Side-chain choices for a nanobody against Haloarcula marismortui CitE1

This site asks a binder to cover nonpolar surface while also accommodating the charges scattered through it. Proline, leucine and aromatic side chains share the surface with aspartates and lysines, and burying a charge without a partner usually costs energy. The target is L-malyl-CoA/beta-methylmalyl-CoA lyase (citE1) from Haloarcula marismortui, and the binder is a 125-residue nanobody. All structures and binding outcomes here are computed predictions, with nothing measured in an assay.

Target sequence: MTRLCRTFQTAPAAIPNDNSAKFLVSGLTSKGFQAPDWLVPDIEDGTAPSMKDEAVDNIIEHIPDHADDFAGDILPRVEWAYDDANARERGIEQVTRLAEAVGEELDGFVFPKVGRLDDVRDAAGVIADAERDAGLPEGTLEMAIILETAPGRSDLREICQYATDSRLSGLVFGPVDYTAELGGRTLDGERPRWDGLLEALSNETSAADIVAIGGPFDQLFHERAGVTYYNAEGYADQVAYEATIGIDGSWSLHPKQTEQANRIHMPTVEEMERDLHKIESFNEAKREGTGAVVVDGQMVDEATYKNFANTVKTVRAIDETHPAQTEAYYDDDLLARARDVELIFG

Starting nanobody: QVQLQESGGGLVQPGGSLRLSCAASGFTFSRYEMSWVRQAPGEGREWVSYISWSGGSTYYADSVKGRFTIARDNVKNTLYLLMDSLKSDDTAVYYCARGFTVWNRGTWWYGMEVWGQGTQVTVSS

Predicted structure:
Amino acid sequence: MTRLCRTFQTAPAAIPNDNSAKFLVSGLTSKGFQAPDWLVPDIEDGTAPSMKDEAVDNIIEHIPDHADDFAGDILPRVEWAYDDANARERGIEQVTRLAEAVGEELDGFVFPKVGRLDDVRDAAGVIADAERDAGLPEGTLEMAIILETAPGRSDLREICQYATDSRLSGLVFGPVDYTAELGGRTLDGERPRWDGLLEALSNETSAADIVAIGGPFDQLFHERAGVTYYNAEGYADQVAYEATIGIDGSWSLHPKQTEQANRIHMPTVEEMERDLHKIESFNEAKREGTGAVVVDGQMVDEATYKNFANTVKTVRAIDETHPAQTEAYYDDDLLARARDVELIFG
Amino acid sequence: QVQLQESGGGLVQPGGSLRLSCAASGFTFSRYEMSWVRQAPGEGREWVSYISWSGGSTYYADSVKGRFTIARDNVKNTLYLLMDSLKSDDTAVYYCARGFTVWNRGTWWYGMEVWGQGTQVTVSS
């Protein structure tokens, strides 16, 4: 099954409010295009230092009440840092507590600020130990990491190669911490463009058949006529660029961003029509004994067919998880064709 | 579709009172912060008041503090602005707006994304 992650929505697991779990519960109960593929209850940067224990308590309290109704995956972001033993110790405790209390409802964990490959192996070992201690089958809990350190960037290829037979299923870009570690800065309103890093991330994760996720968009608002507005255009531009270069998903800080990213990462109606037509034409020709087919001036063989099949597999993965989204996005006939077509090569 | 419909505006004398309503539909009203914003003739928009999704926190612009009260009814999906001690400077089109709140790096960010059509309030002798 294609690993679905159009959206990586972090939600603070505790906030300074009478209802400290408000964003966590809002994420768990999200509907329609505001429902993320990955919900990330955030103990790390999204939760104040004095509230980390409350964040863990909130996850333990609220996950069992909502997990059965949440269609996507739930991967808490724990504390970690390759160069901070105290952060690693707190992260180990958080993984251990969460796996024991709610490990059957969770899909995995997100580790921030990872270093080189050995640090990634250490993080995977923390999950493995927690599974064993909680009585969970080996491999129950996945791992995603945030690529936001110079050592992590240096080992990008090795980390992705490690993922091919491990619990590591996704890499996420963290531009703020990465920029700070490199000594980068904003000059005259011009932010660093990490296009080269994002292209490398797309390349190395594709080679390993794992998920690449872009970094957060923190220019959340602009002011116009004395009033602060949501910056929908800026986020849409970033998500569209990520999709164009083959990044699989986008970081979301709020359900409004999740809605935009979910829609932008859908295969378009035009892409679906084009690719279904080529698949259907090839399938018909194959039944009639023809080995290769020209469709709309293009030779279709096993290799090119697999490209068209990826579009259908992506839509099927979304449809299995979020049928309300696919039913709203595609007309009934097109969706029925995507659901029904035989994928001879896959 | 997400819709906000204001009502209750009108002509009132200085010192008078008025109550505005905003009917919300097409979204889960109780999940969203709401604000009132006004625009006087020939001027830019001015934020007036904010209410949290539960109603537990309210904030007011200095120009209306003590005179205006924001309230919400999450059962009826309605936002209210109760205006007392009205002055000629309160003459404006009043809009309700749905908020967009983010907790990011230790602070709250708030902006507005969906607007009603507005209702005219005129304070004149």

Numbering runs sequentially along each chain and follows no antibody scheme. The starting design makes most of its contacts through CDR3, with others from CDR1, CDR2 and the framework. Each trial applies one or more swaps to the running best and is compared with it.

Following W108Y, the first trial, predicted binding to the target is enhanced. In CDR3, Trp108 lies against the target's Ile15 and Phe23, whereas the smaller tyrosine keeps only Phe23. The binder's Arg31 also loses a hydrogen bond to target Thr29. These losses do not explain the gain, though they suggest that the full tryptophan ring system is unnecessary here. W108Y is carried forward.

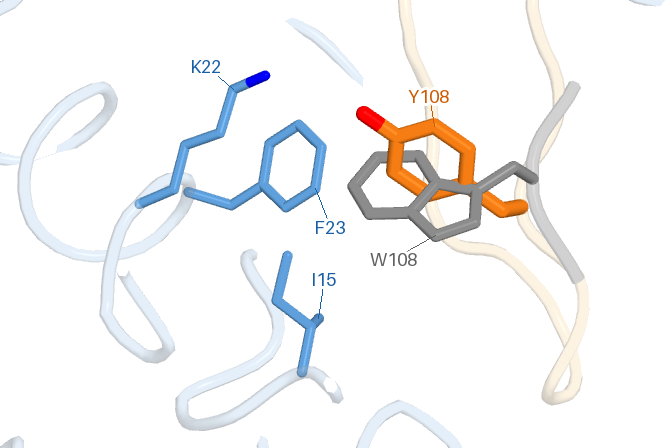
W108Y beside target Ile15, Lys22 and Phe23, with the old side chain in gray, the new one in orange and target residues in blue. Only one of the repeated predictions is pictured each time, with dashes for its possible hydrogen bonds; the description keeps to bonds found in a majority of the models.

If the binder undergoes T101Y/W103F, its complex with the target is expected to form far less readily. In CDR3, Thr101 only grazes target Lys22, Phe23 and His254. Trp103 is much more involved, resting on target Pro12, Ile15, Pro16, Phe23 and Gly46 and hydrogen bonding to the Gly46 backbone. The variant cannot be placed reliably, so it offers no new contacts to read. Phenylalanine cannot donate that hydrogen bond, and tyrosine may be too large at 101, but either swap could be responsible. Neither is kept.

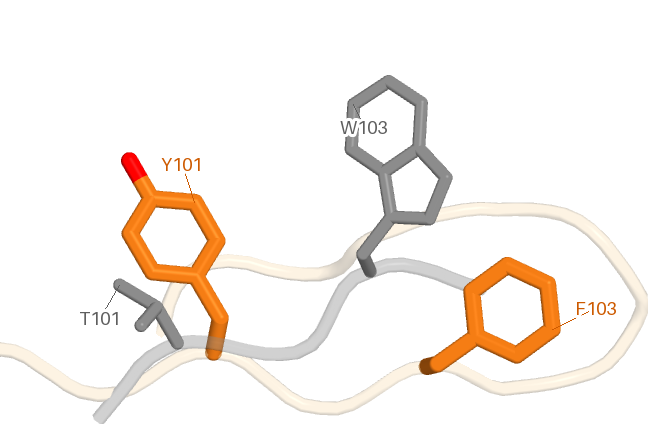
T101Y/W103F in close-up, with no target residue near enough to be drawn.

Carrying V102Y/W103F, the modelled complex appears far less stable than the running best. The binder's Val102 normally sits against target Leu220 and His254, and after these swaps no dependable binding geometry emerges. A tyrosine may crowd a space suited to valine. W103F is shared with the previous trial, which makes it a suspect, but it is never tested alone. The running best stands.

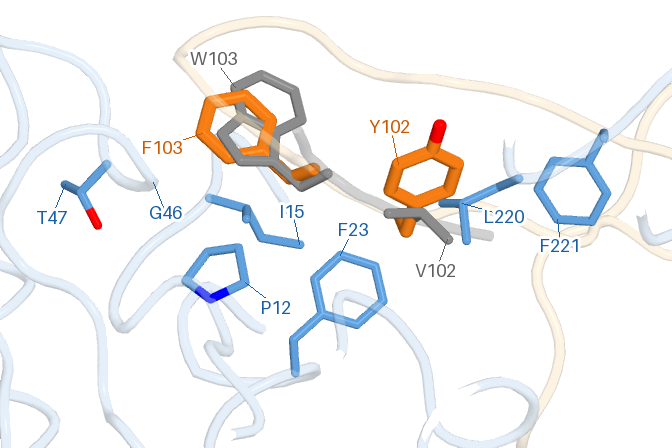
V102Y/W103F among target residues including Pro12, Ile15, Phe23, Leu220 and Phe221.

Against the target, the M112Y variant is predicted to perform far worse than the running best. Met112 in CDR3 leans on target Val227 and forms a backbone-to-backbone hydrogen bond with Thr228, in a target strand. With tyrosine, the nanobody's placement becomes uncertain. Because this is a lone swap, the loss belongs to position 112. A plausible reason is that a rigid ring cannot fit where flexible methionine does while the backbones stay paired. Methionine remains.

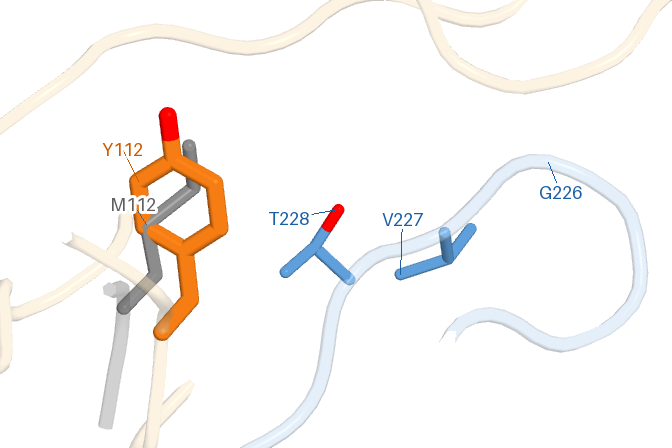
M112Y next to target Gly226, Val227 and Thr228.

The V102W/M112Y mutant is expected to bind the target far less avidly than the running best. Both swaps enlarge CDR3 side chains, one facing target Leu220 and His254 and the other facing Val227, and no convincing arrangement results. M112Y is already damaging alone, so this shows only that tryptophan at 102 fails to rescue it. The pair is discarded.

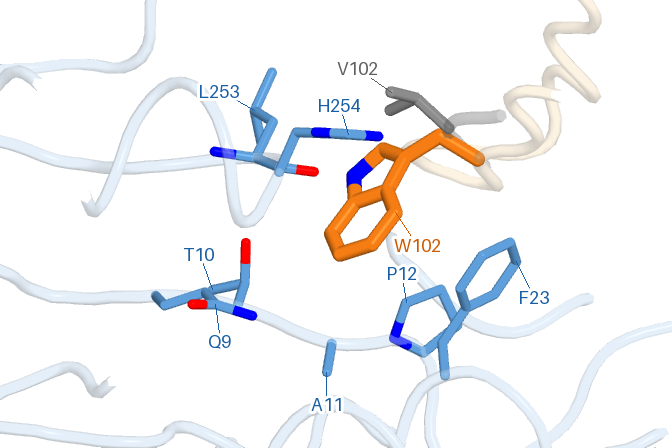
V102W with target residues including Pro12, Phe23, Leu253 and His254.

Following W103Y/W109R, computed binding is enhanced. Tyr103 retains the tryptophan's packing against target Pro12, Ile15, Pro16 and Phe23, while giving up the contact and hydrogen bond with Gly46. That bond therefore seems dispensable, at least in this combination. Arg109, also in CDR3, lies on target Leu220 and Phe221 as Trp109 did, probably because arginine offers a hydrocarbon stretch for packing while its charged tip can stay hydrated.

Elsewhere, the binder's Tyr108 gains packing and a hydrogen bond to the backbone of target Pro16. Less favorably, binder Arg98 comes near the like-charged target Lys256, and framework Val37 and Trp47 lose contacts with the target's Ala225 to Val227 stretch. The net gain cannot be assigned to either swap, and both are carried forward.

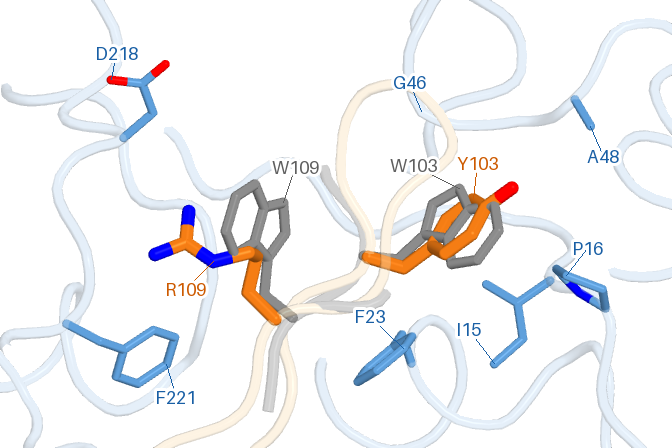
W103Y/W109R with target residues including Ile15, Pro16, Phe23, Asp218 and Phe221.

If the binder undergoes Y103W/M112Y, the complex is predicted to form far less readily. In the running best, Tyr103 covers the patch around target Pro16, and the Met112 backbone pairs with target Thr228 and Tyr230. The variant has no trustworthy placement. Earlier designs accommodate Trp103, while every variant with Tyr112 fares badly, so M112Y is the likelier cause. Neither swap is retained.

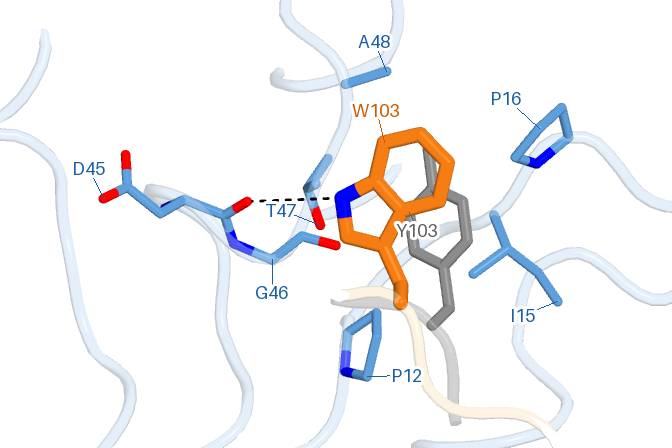
Y103W with target residues including Pro12, Ile15, Pro16 and Gly46.

Carrying E113N, the computed complex appears far less stable than the running best. Glu113 in CDR3 rests against target Lys256 and forms a salt bridge with it. Asparagine is shorter and neutral, and the model no longer settles on a bound position. Losing the acid may leave that lysine uncompensated near the binder's own Arg98. Glutamate stays.

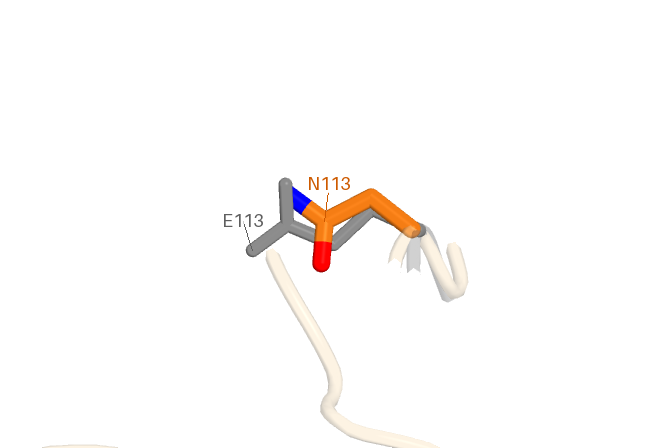
E113N in close-up, with no target residue within drawing range.

Against the target, the E113F variant performs far worse in the prediction than the running best. Phenylalanine could in principle lie along the hydrocarbon part of target Lys256, but it cannot replace the salt bridge, and the bound geometry is again unreliable. With both a polar and an aromatic replacement failing, the negative charge is probably what matters at 113. This swap is also dropped.

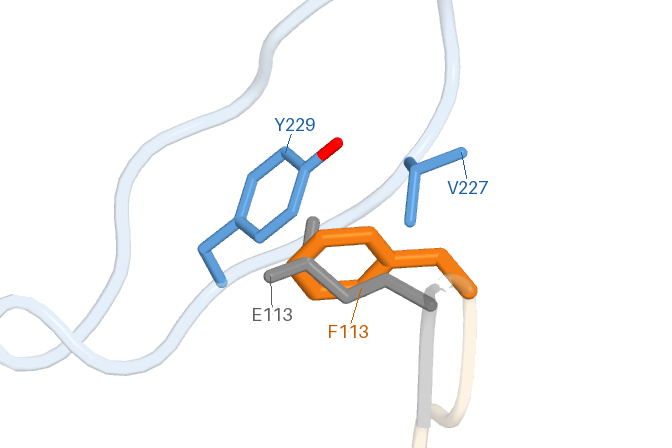
E113F with target Val227 and Tyr229.

The Y103W/G111N mutant is predicted to bind far less avidly than the running best. Tyr103 is well packed before the swaps, whereas Gly111 in CDR3 only brushes target Phe221 and Thr228. The variant's contacts are too uncertain to interpret. Glycine may allow a backbone shape or close approach that asparagine disturbs, right beside the strand-pairing Met112. However, Trp103 could also be a poor match for a loop that now contains Arg109. The running best is unchanged.

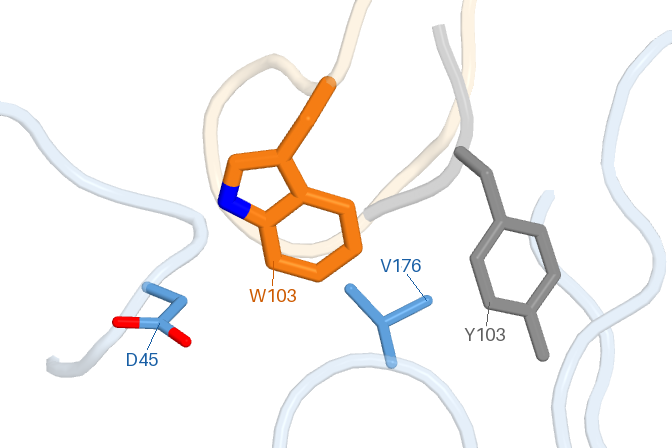
Y103W with target Asp45 and Val176.

Following R31H, modelled binding to the target is enhanced. At this stage Arg31 in CDR1 makes only glancing contact with target Lys22, Ser26, Thr29 and Ser30. His31 forms a hydrogen bond from its backbone to Lys22, and the binder's Val102 gains packing against target Leu253. Since the new bond uses the backbone, histidine's contribution may be indirect: replacing a long, positive side chain with a mostly neutral one could ease the approach to the lysine. R31H is carried forward.

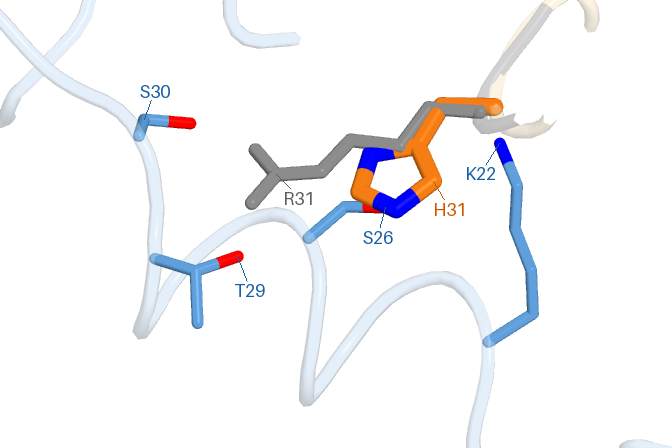
R31H beside target Lys22, Ser26, Thr29 and Ser30.

If the binder undergoes R105A/Y108T, its complex is expected to form less readily. Arg105 in CDR3 makes salt bridges to target Asp45 and Asp177 and lies against Asp45 and Val176. Alanine manages only backbone hydrogen bonds, to target Asp45 and Gly46. Thr108 has no lasting contact, whereas Tyr108 both touches and hydrogen bonds to target Pro16. The binder's Glu113 also loses its hold on target Tyr230 and Lys256, and new framework contacts with target Val227 and Tyr229 apparently do not compensate. Lost charge pairing and lost packing could both contribute, and neither swap is kept.

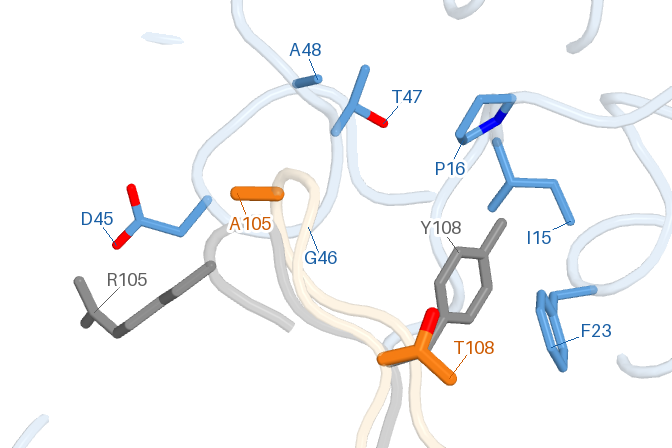
R105A/Y108T with target residues including Ile15, Pro16, Asp45 and Gly46.

Carrying Y110E, the predicted complex appears less stable than the running best. Either side chain at this CDR3 position merely skims target Phe221 and Thr228, so the local contacts do not explain the result. Farther away, binder His31, Val102 and Tyr108 lose contacts with target Lys22, Leu220 and Pro16, respectively. There are gains too, including a salt bridge from binder Glu33 to target Lys22. Tyr110 may help shape the loop, and it is retained.

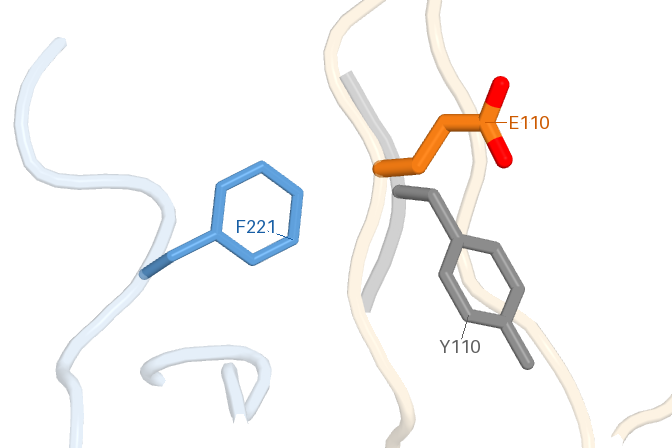
Y110E near target Phe221.

Against the target, the W53E/N104Y variant is predicted to perform about on par with the running best. In CDR2, Trp53 lies against target Ile15, Asn17 and Lys22, and glutamate trades that packing for a salt bridge to Lys22. In CDR3, Asn104 hardly reaches target Asp45, while tyrosine settles against target Asp218 and Leu253. Other contacts shift, with binder His31 and Arg105 losing backbone hydrogen bonds and Val102 exchanging target Leu253 for His254. Gains and losses may roughly cancel, and the pair is not carried forward.

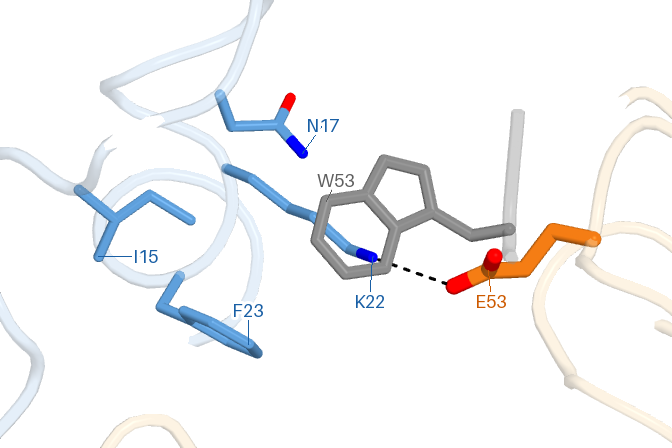
W53E with target Ile15, Asn17, Lys22 and Phe23.

The best design overall carries R31H/W103Y/W108Y/W109R. Its predicted binding is far better than that of the start, although confidence in the modelled interface is only moderate.

Final nanobody: QVQLQESGGGLVQPGGSLRLSCAASGFTFSHYEMSWVRQAPGEGREWVSYISWSGGSTYYADSVKGRFTIARDNVKNTLYLLMDSLKSDDTAVYYCARGFTVYNRGTYRYGMEVWGQGTQVTVSS

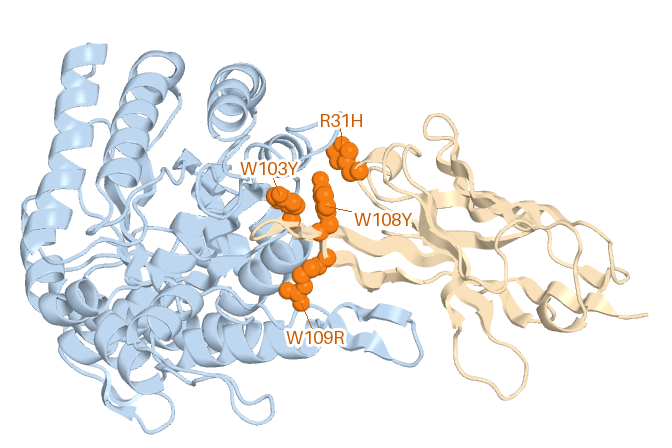
The whole final complex, with the target in pale blue, the binder in pale orange and the side chains of R31H/W103Y/W108Y/W109R as orange spheres.

The predictions favor a binder whose CDR3 pairs the target's charges while covering its nonpolar patches. The clearest preferences are an acid at binder position 113, facing target Lys256, and methionine over tyrosine at 112, where the backbone pairs with target Thr228 and Tyr230. Arginine at 105 suits target Asp45 and Asp177, though its removal is tested only alongside another swap.

For packing, the favored design puts Tyr103 and Tyr108 around target Pro16, a compact Val102 against target Leu220 and Leu253, and Arg109 along target Leu220 and Phe221, with a hydrogen bond to the Asp218 backbone. The binder's Phe100 and framework Trp115 add aromatic contacts, but neither is varied. Near target Lys22, histidine is preferred to arginine at binder position 31, and position 53 may accept either aromatic packing or an acid.

The predictions argue against neutralizing binder Glu113, putting a bulky ring at 112 or replacing Tyr110 with an acid. Larger side chains at 101, 102 and 111, phenylalanine at 103 and threonine at 108 also deserve caution, although that evidence comes entirely from paired swaps. As Tyr110 illustrates, a residue that scarcely meets the target can still matter to predicted binding.